# Fitting a nanobody to a strand of a DUF2188 protein

A tyrosine on a β-strand is the landmark of this site, with several nanobody side chains gathered around it. It belongs to the target, a bacterial DUF2188 domain-containing protein. All structures here are computed, so every effect on binding is a prediction rather than a measurement.

Target sequence: MTQRYYTLAVREDGVWAPQYGAYSRADVHEEMLDYAERHALKDLRIIVTGDGQAAIDAAIARLNAKRGAK

Starting nanobody: QVQLQESGGGLVQAGGSLRLSCTVSGRTSSTFVLGWFRQAAGKGREFVAAMNWATGRTYHTDSVKGRFTISKDSAKNTMYLQMNSLKPEDTAVYYCAHDDSPVLTPEERRYDNWGQGTQVTVSS

Predicted complex (target, then binder):
Amino acid sequence: MTQRYYTLAVREDGVWAPQYGAYSRADVHEEMLDYAERHALKDLRIIVTGDGQAAIDAAIARLNAKRGAK
Amino acid sequence: QVQLQESGGGLVQAGGSLRLSCTVSGRTSSTFVLGWFRQAAGKGREFVAAMNWATGRTYHTDSVKGRFTISKDSAKNTMYLQMNSLKPEDTAVYYCAHDDSPVLTPEERRYDNWGQGTQVTVSS
Repeated sequence: MTQRYYTLAVREDGVWAPQYGAYSRADVHEEMLDYAERHALKDLRIIVTGDGQAAIDAAIARLNAKRGAK
Repeated sequence: QVQLQESGGGLVQAGGSLRLSCTVSGRTSSTFVLGWFRQAAGKGREFVAAMNWATGRTYHTDSVKGRFTISKDSAKNTMYLQMNSLKPEDTAVYYCAHDDSPVLTPEERRYDNWGQGTQVTVSS
């Protein structure tokens, strides 16, 4: 059974990478606020997936495919 | 197969320091996370700290921030937990855990390989 999983994605040098994940959105939000001390908010995203690594990888791949206007 | 070996536990007075070690074997890449968890008698297992092996990025639970430091020696395939300013409430069995995901997490069920644990006892 797939449970919702929240992952903080961070963009550095134009590339999104997953940095922290938890089953609690609040926990991930707290970590995002720590990252905001060193990153612009536009370079931080919380993504929601099932808890499998393949789902996380696919969501990160979609973020990286949205180069330019989006 | 990933294998984890912990060491460094023992008895120490409050205010003292102790360094735990976790040696990992059975990995050919650096794309994993190692974590430290602990379990006090009669309580559930709780997250302490974790490290992304490739990047060296770490995350610590609030109750140990500033007192515990997680680090590694890549040549020895060993993660460390340096525990300073120890308190009686830090008494627990400490576990090293491995997650194939390169994403830091406090969630114990994400970790699928565990060491046998090492006892840390802090006397007042």

Numbering runs sequentially along each chain, not by an antibody scheme, and that tyrosine is target Y20. The binder's CDR3 lies along target Q19 to Y23 and reaches Y5, D51 and Q53, while its CDR2 faces the target helix bearing E31 and Y35. Each mutant is made from, and compared with, the best design so far. All substitutions are in the binder.

## 1. L104→Q

L104 in CDR3 pairs its backbone with target Q19 and G21 and rests its side chain on Y20. What is modeled here is L104→Q, and it appears to impair binding severely. The mutant has no reliable docked position. Glutamine offers the same backbone groups, so the likely loss is leucine's nonpolar fit against the ring.

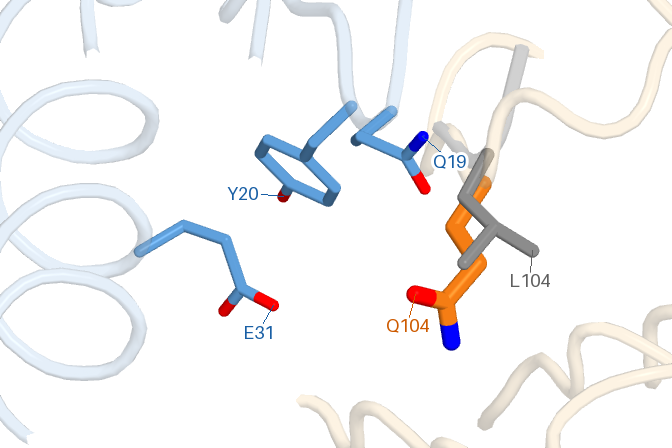
L104→Q, with the old side chain gray, the new one orange, and target Q19, Y20 and E31 blue. Throughout, dashed lines are the polar contacts of just the one model drawn; the text counts only contacts that most of the models share.

## 2. R110→E

R110, further along CDR3, lies against target Y5 and hydrogen-bonds to the backbone of D51. The short version for R110→E: much worse predicted binding. No convincing complex emerges. Glutamate cannot donate that hydrogen bond, and its charge is probably unwelcome beside D51.

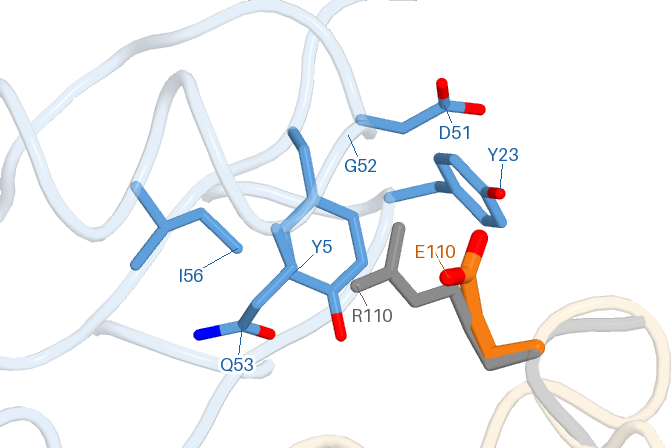
R110→E laid onto the earlier design's pose, with target Y5, Y23 and D51.

## 3. R109→L/R110→L

Both CDR3 arginines become leucine: R109, which hydrogen-bonds to target Q3 and leans on Y23, and R110, which meets target Y5 and D51. Modeled with the target, this mutant is seemingly a far weaker binder. Its placement is uncertain. Leucine can replace neither arginine's hydrogen bonding, a plausible cause, though the two substitutions cannot be separated.

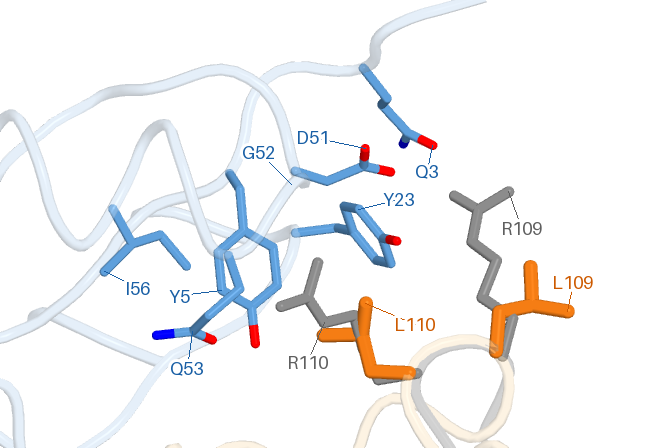
R109→L/R110→L laid onto the earlier design's pose, with target Q3, Y5, Y23 and D51.

## 4. R57→D/T105→N

R57 in CDR2 touches and hydrogen-bonds to target Y35, close to the like charge of target R38. T105 in CDR3 hydrogen-bonds to target Y5 and the G21 backbone. If the binder takes both substitutions, it is expected to bind far less strongly. The model finds no dependable arrangement. Any relief of repulsion is apparently outweighed, perhaps by disruption of those hydrogen bonds.

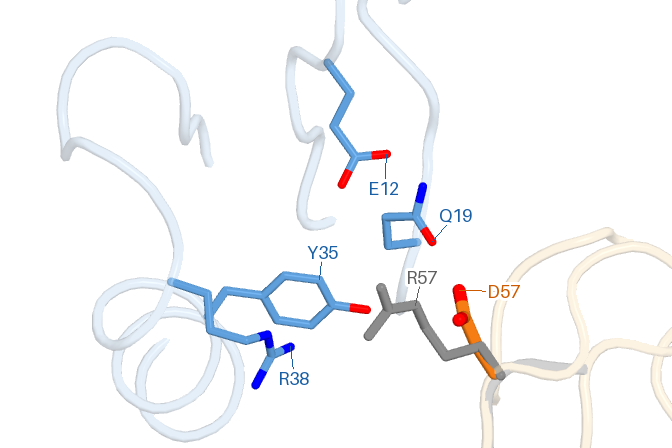
R57→D laid onto the earlier design's pose, with target E12, Q19, Y35 and R38.

## 5. Y59→V

Y59 in CDR2 sits against target Y20 and E31. When introduced into the starting nanobody, Y59→V greatly improves predicted binding. Valine keeps the Y20 contact and gives up E31, suggesting that a compact nonpolar group fits here more comfortably than a large ring. This becomes the best design so far, and V59 is carried forward.

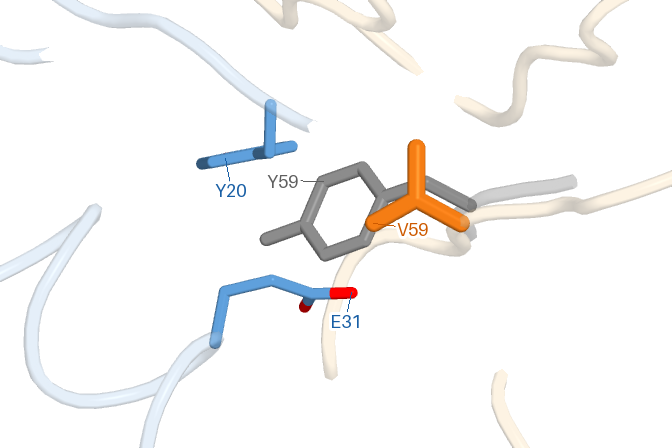
Y59→V beside target Y20 and E31.

## 6. E107→S/R110→W

E107 in CDR3 contacts target A22 and Y23 and hydrogen-bonds to the Y23 backbone, near the acidic D27. Binder R110 meets target Y5 and D51. Introduce E107→S/R110→W and you get essentially no shift in computed binding, so neither is kept.

W110 hydrogen-bonds to target Y5 and spreads over Y5, D51, G52, Q53 and I56. S107 retains only its contact with target Y23, and binder R109 loses a hydrogen bond to that tyrosine. The broader footprint brings no net gain here.

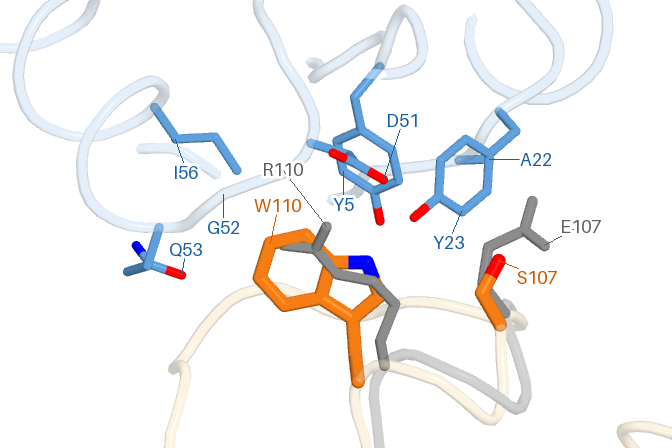
E107→S/R110→W among target Y5, A22, Y23, D51 and I56.

## 7. L104→R/E107→S

Arginine replaces the leucine on target Y20, and serine replaces the glutamate at target A22 and Y23. The pair, as modeled, appears to impair binding heavily. There is no trustworthy complex to inspect, but altering two of CDR3's footholds at once may unseat the loop.

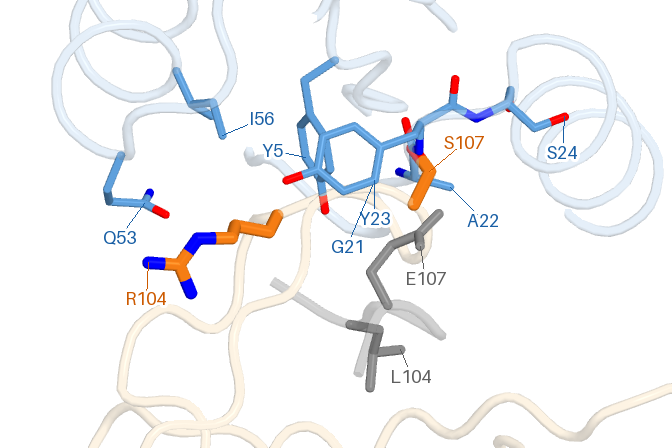
L104→R/E107→S laid onto the earlier design's pose, with target G21, A22, Y23 and S24.

## 8. L104→R

Now only L104 changes, where it pairs with the target strand and touches Y20. In short, the prediction is worse binding. Yet R104 still touches Y20, pairs with G21 and bonds to the Q19 backbone, adding a salt bridge to target E31 and a hydrogen bond to Y35. Binder R57 also bridges to E31, while binder R109 loses its bond to target Q3. The contacts do not readily explain the decline; stripping water from arginine may cost more than they repay.

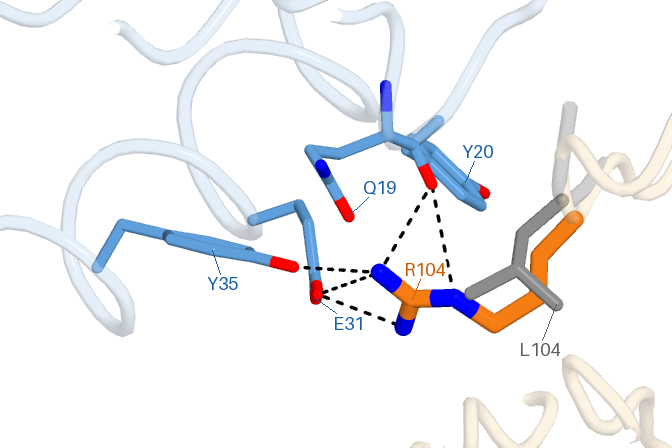
L104→R with target Q19, Y20, E31 and Y35.

## 9. L104→R/R110→W

This mutant changes both the leucine on target Y20 and the arginine at target Y5 and D51. In the modeled complex it is seemingly a weaker binder. R104 reaches target E31 and Y35 but leaves Y20, W110 covers the patch around target Y5 and I56, and binder R109 again loses its bond to target Q3. Tryptophan apparently cannot offset L104→R in this setting.

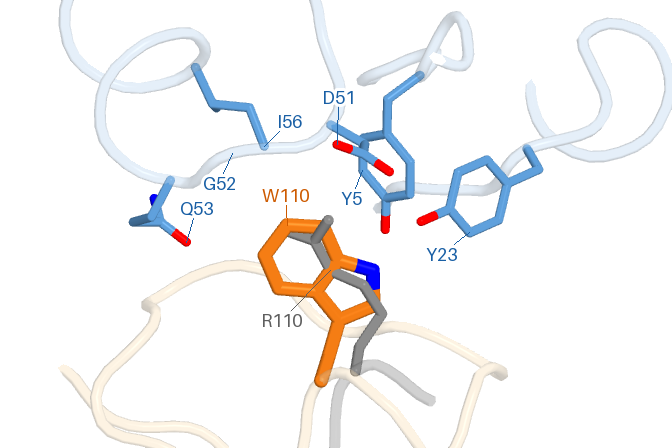
R110→W with target Y5, D51, G52, Q53 and I56.

## 10. R57→K/T105→P

In the best design so far, R57 forms a salt bridge with target E12 and both touches and hydrogen-bonds to Q19. T105 still links target Y5 and G21. Edited at both positions, the binder is predicted to bind much less strongly. No well-defined complex forms in the model. Proline has neither a hydroxyl nor a backbone NH, which makes it the natural suspect, but lysine may contribute.

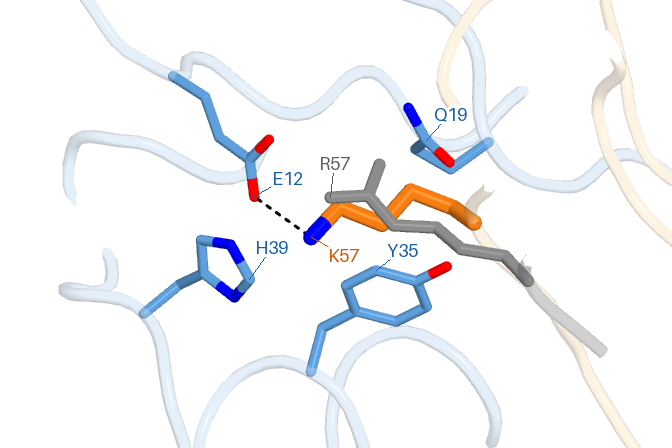
R57→K near target E12, Q19, Y35 and H39.

## 11. E107→S

Serine alone replaces the glutamate that contacts target A22 and Y23. Once introduced, E107→S has no appreciable effect on predicted binding, and it is not kept. S107 still touches Y23, but the A22 contact and the bond to the Y23 backbone go, as does binder R109's bond to Y23. Removing a negative charge near target D27 may compensate. This also implies that R110→W added little in mutant 6.

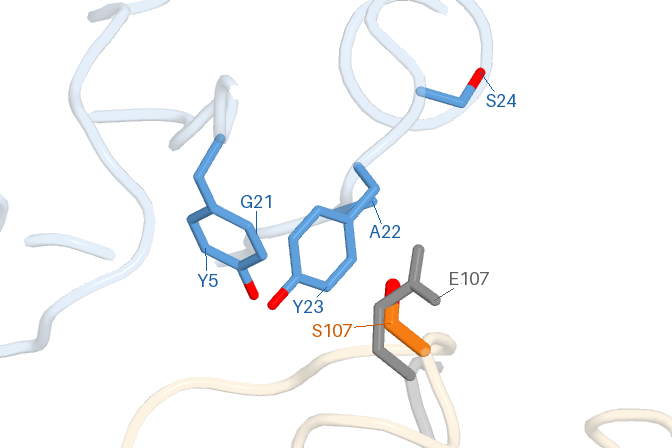
E107→S beside target A22, Y23 and S24.

## 12. V59→I/S101→A

V59 touches target Y20, and S101 in CDR3 hydrogen-bonds to target Q53. Make both substitutions and what you get is a decline in predicted binding. I59 stays on Y20, but binder L104 loses its contact with that ring, and A101 only grazes Q53. Either the missing hydroxyl or crowding by isoleucine could be responsible.

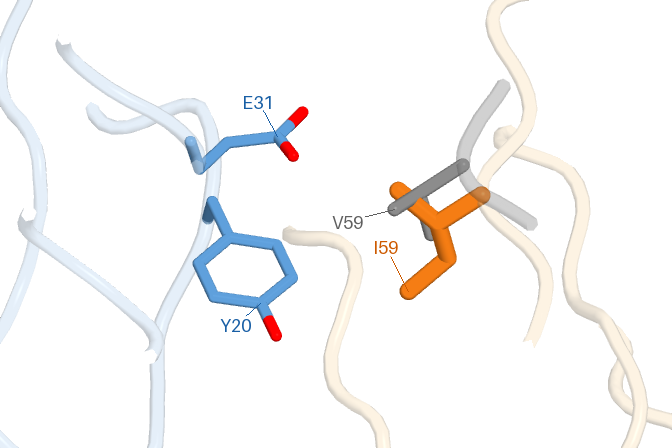
V59→I beside target Y20 and E31.

## 13. V103→L

V103 in CDR3 nestles against target P18 and Y20. The modeled change is V103→L, and it appears to impair binding. Leucine keeps both contacts and adds target T7, Q19 and G21, so lost contact is not the explanation. Perhaps the smaller, β-branched valine better supports an extended backbone beside the strand.

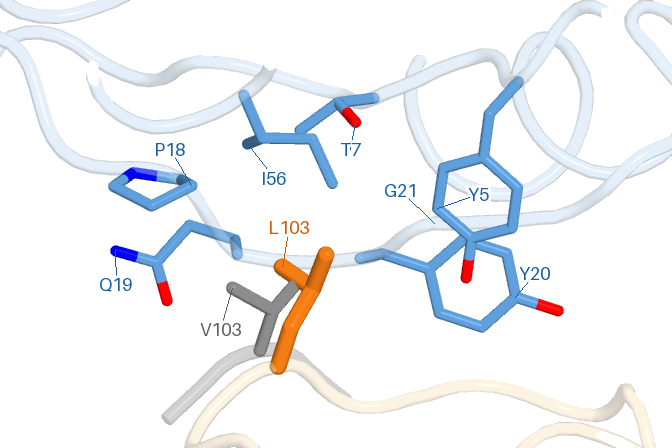
V103→L among target T7, P18, Q19, Y20 and G21.

## 14. T31→D

T31 in the binder's CDR1 has no persistent contact with the target. The short version for T31→D: likely no change in computed binding. Aspartate makes no lasting contact either, presumably why it matters so little, and threonine stays.

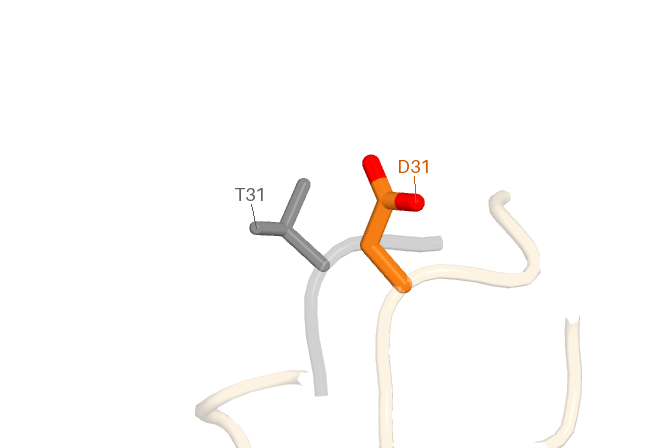
T31→D, with no target residue near enough to draw.

## 15. L104→H

Histidine replaces the leucine that pairs with target Q19 and G21 and lies on Y20. Modeled in complex, the mutant looks a far weaker binder. It cannot be placed with confidence. A rigid polar ring probably lacks both leucine's fit and arginine's reach toward the target helix.

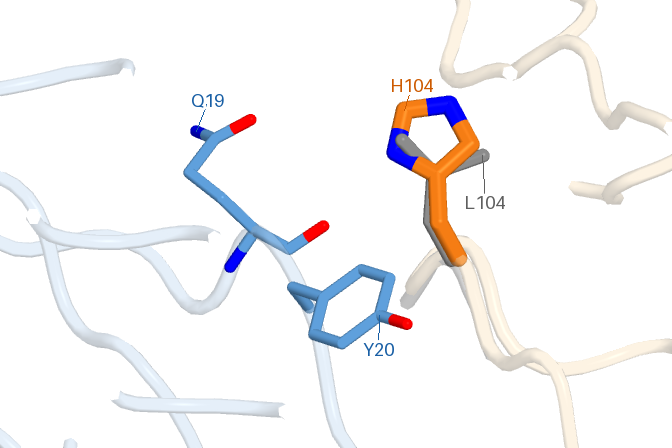
L104→H beside target Q19 and Y20.

## 16. L104→I

The same leucine, on target Y20, becomes its isomer. With this substitution, the binder is expected to bind less strongly. I104 preserves the backbone pairing and the Y20 contact, and binder R110 gains a hydrogen bond to target Y5. The contacts leave the decline unexplained, though side-chain shape may matter beyond hydrophobicity.

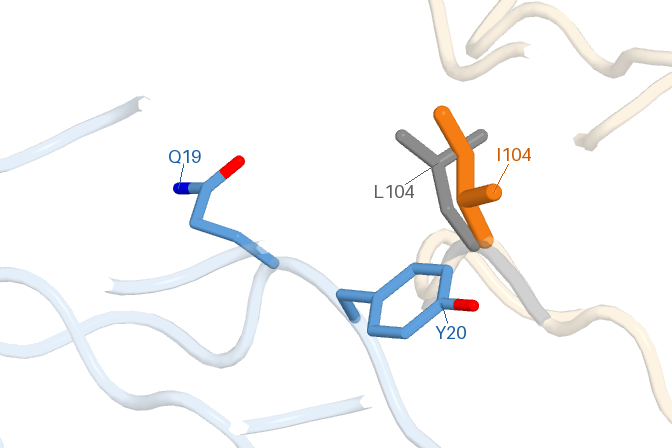
L104→I beside target Q19 and Y20.

## 17. D99→L/L104→R

D99 in CDR3 makes no consistent target contact, while L104 holds the target strand from Q19 to G21. Introduced together, D99→L/L104→R improve predicted binding, and both join V59 in the best design so far.

R104 pairs with target G21 and hydrogen-bonds to Y35 and to Q19, backbone included. Binder R110 gains hydrogen bonds to target Y5 and Y23. Since L104→R alone fares worse, D99→L makes the difference in this background, although L99 has no steady target contact itself. It may act by changing the loop's preferred shape.

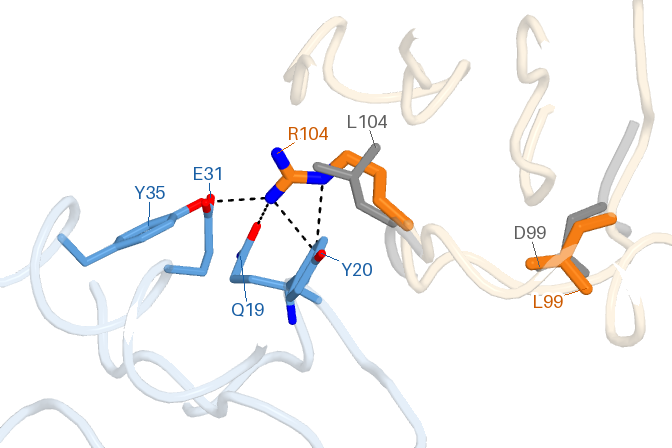
D99→L/L104→R with target Q19, Y20, E31 and Y35.

## 18. R110→W

R110 now touches and hydrogen-bonds to target Y5 and Y23, and still bonds to the D51 backbone. Introduce R110→W and you get an improvement in predicted binding, so it is carried forward.

Tryptophan trades those hydrogen bonds for broad contact with target Y5, D51, G52, Q53 and I56. Binder R104 gains a salt bridge to target E31 and swaps a hydrogen bond to Q19 for backbone pairing with it. Binder R57 settles against target Y35, while binder K65 loses a salt bridge to target D34. Tryptophan covers the same patch without evident benefit in mutants 6 and 9, so its value probably depends on the loop carrying L99 with R104.

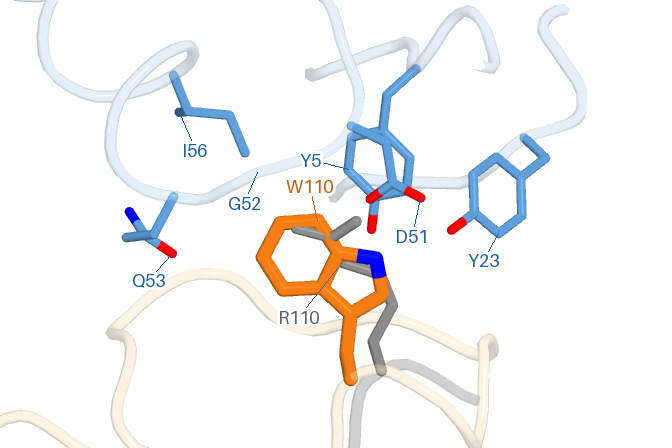
R110→W with target Y5, Y23, D51, G52, Q53 and I56.

## 19. V59→Y/E107→D

V59, on target Y20, reverts to tyrosine, and E107, at target A22 and Y23, is shortened by a methylene. As modeled, the combination appears to impair binding sharply. Y59 touches and hydrogen-bonds to Y20. D107 keeps only a contact with Y23, and binder R109 loses its hydrogen bond to Y23 and its salt bridge to target D51. Mutant 5 casts suspicion on the tyrosine, but aspartate may share the blame.

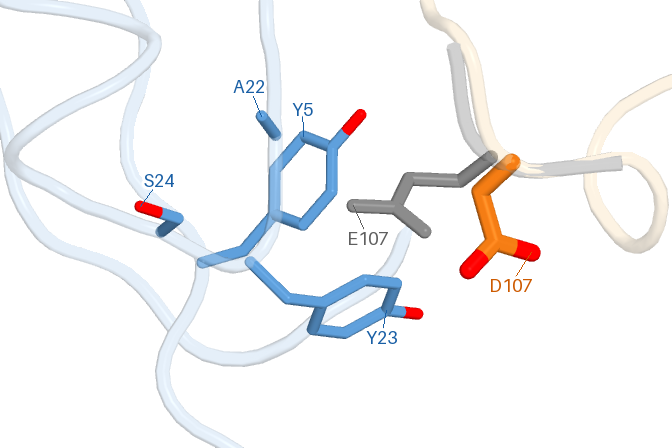
E107→D with target Y5, A22, Y23 and S24.

## The resulting design

The best design overall is mutant 18, carrying Y59→V/D99→L/L104→R/R110→W. It is predicted to bind far better than the starting nanobody, and its interface is modeled with confidence.

Final sequence: QVQLQESGGGLVQAGGSLRLSCTVSGRTSSTFVLGWFRQAAGKGREFVAAMNWATGRTVHTDSVKGRFTISKDSAKNTMYLQMNSLKPEDTAVYYCAHLDSPVRTPEERWYDNWGQGTQVTVSS

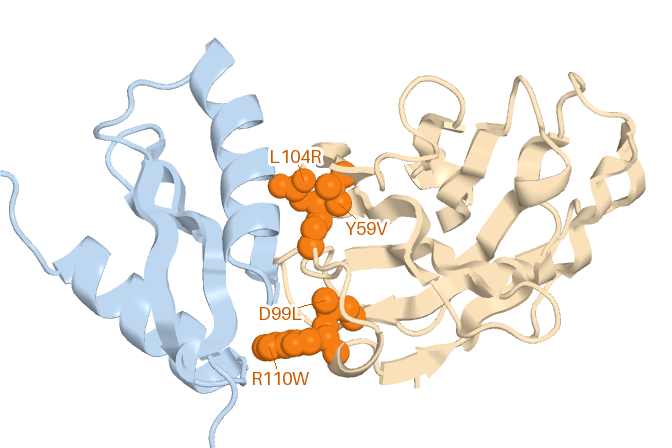
The whole final complex, with the target pale blue, the binder pale orange, and side chains that differ from the start as orange spheres.

## What this target wants

The predictions favor a CDR3 that pairs backbone to backbone with target Q19 and G21, while compact nonpolar binder residues, V59, V103 and P106, surround target Y20. Extra bulk there is disfavored, most clearly tyrosine at 59 and leucine at 103.

At binder position 104, leucine fares better than isoleucine or arginine while D99 remains, and far better than glutamine or histidine. Arginine, reaching target E31 and Y35, is favored in company with L99. In that setting, position 110 prefers tryptophan lying across target Y5, D51 to Q53, and I56. Arginine also serves there, but glutamate is one to avoid.

The models also support keeping the binder's polar anchors: R57 for target Y35, S101 for Q53, T105 for Y5 and G21, and R109 for Y23 and D51. Each is changed only alongside another residue, so its individual worth is uncertain. Binder position 107 tolerates serine beside L104, but serine combined with R104 in the D99 background fares very poorly, making glutamate the safer choice. Throughout, added contacts are an unreliable guide, and the predictions favor side chains that suit both the target surface and the rest of the loop.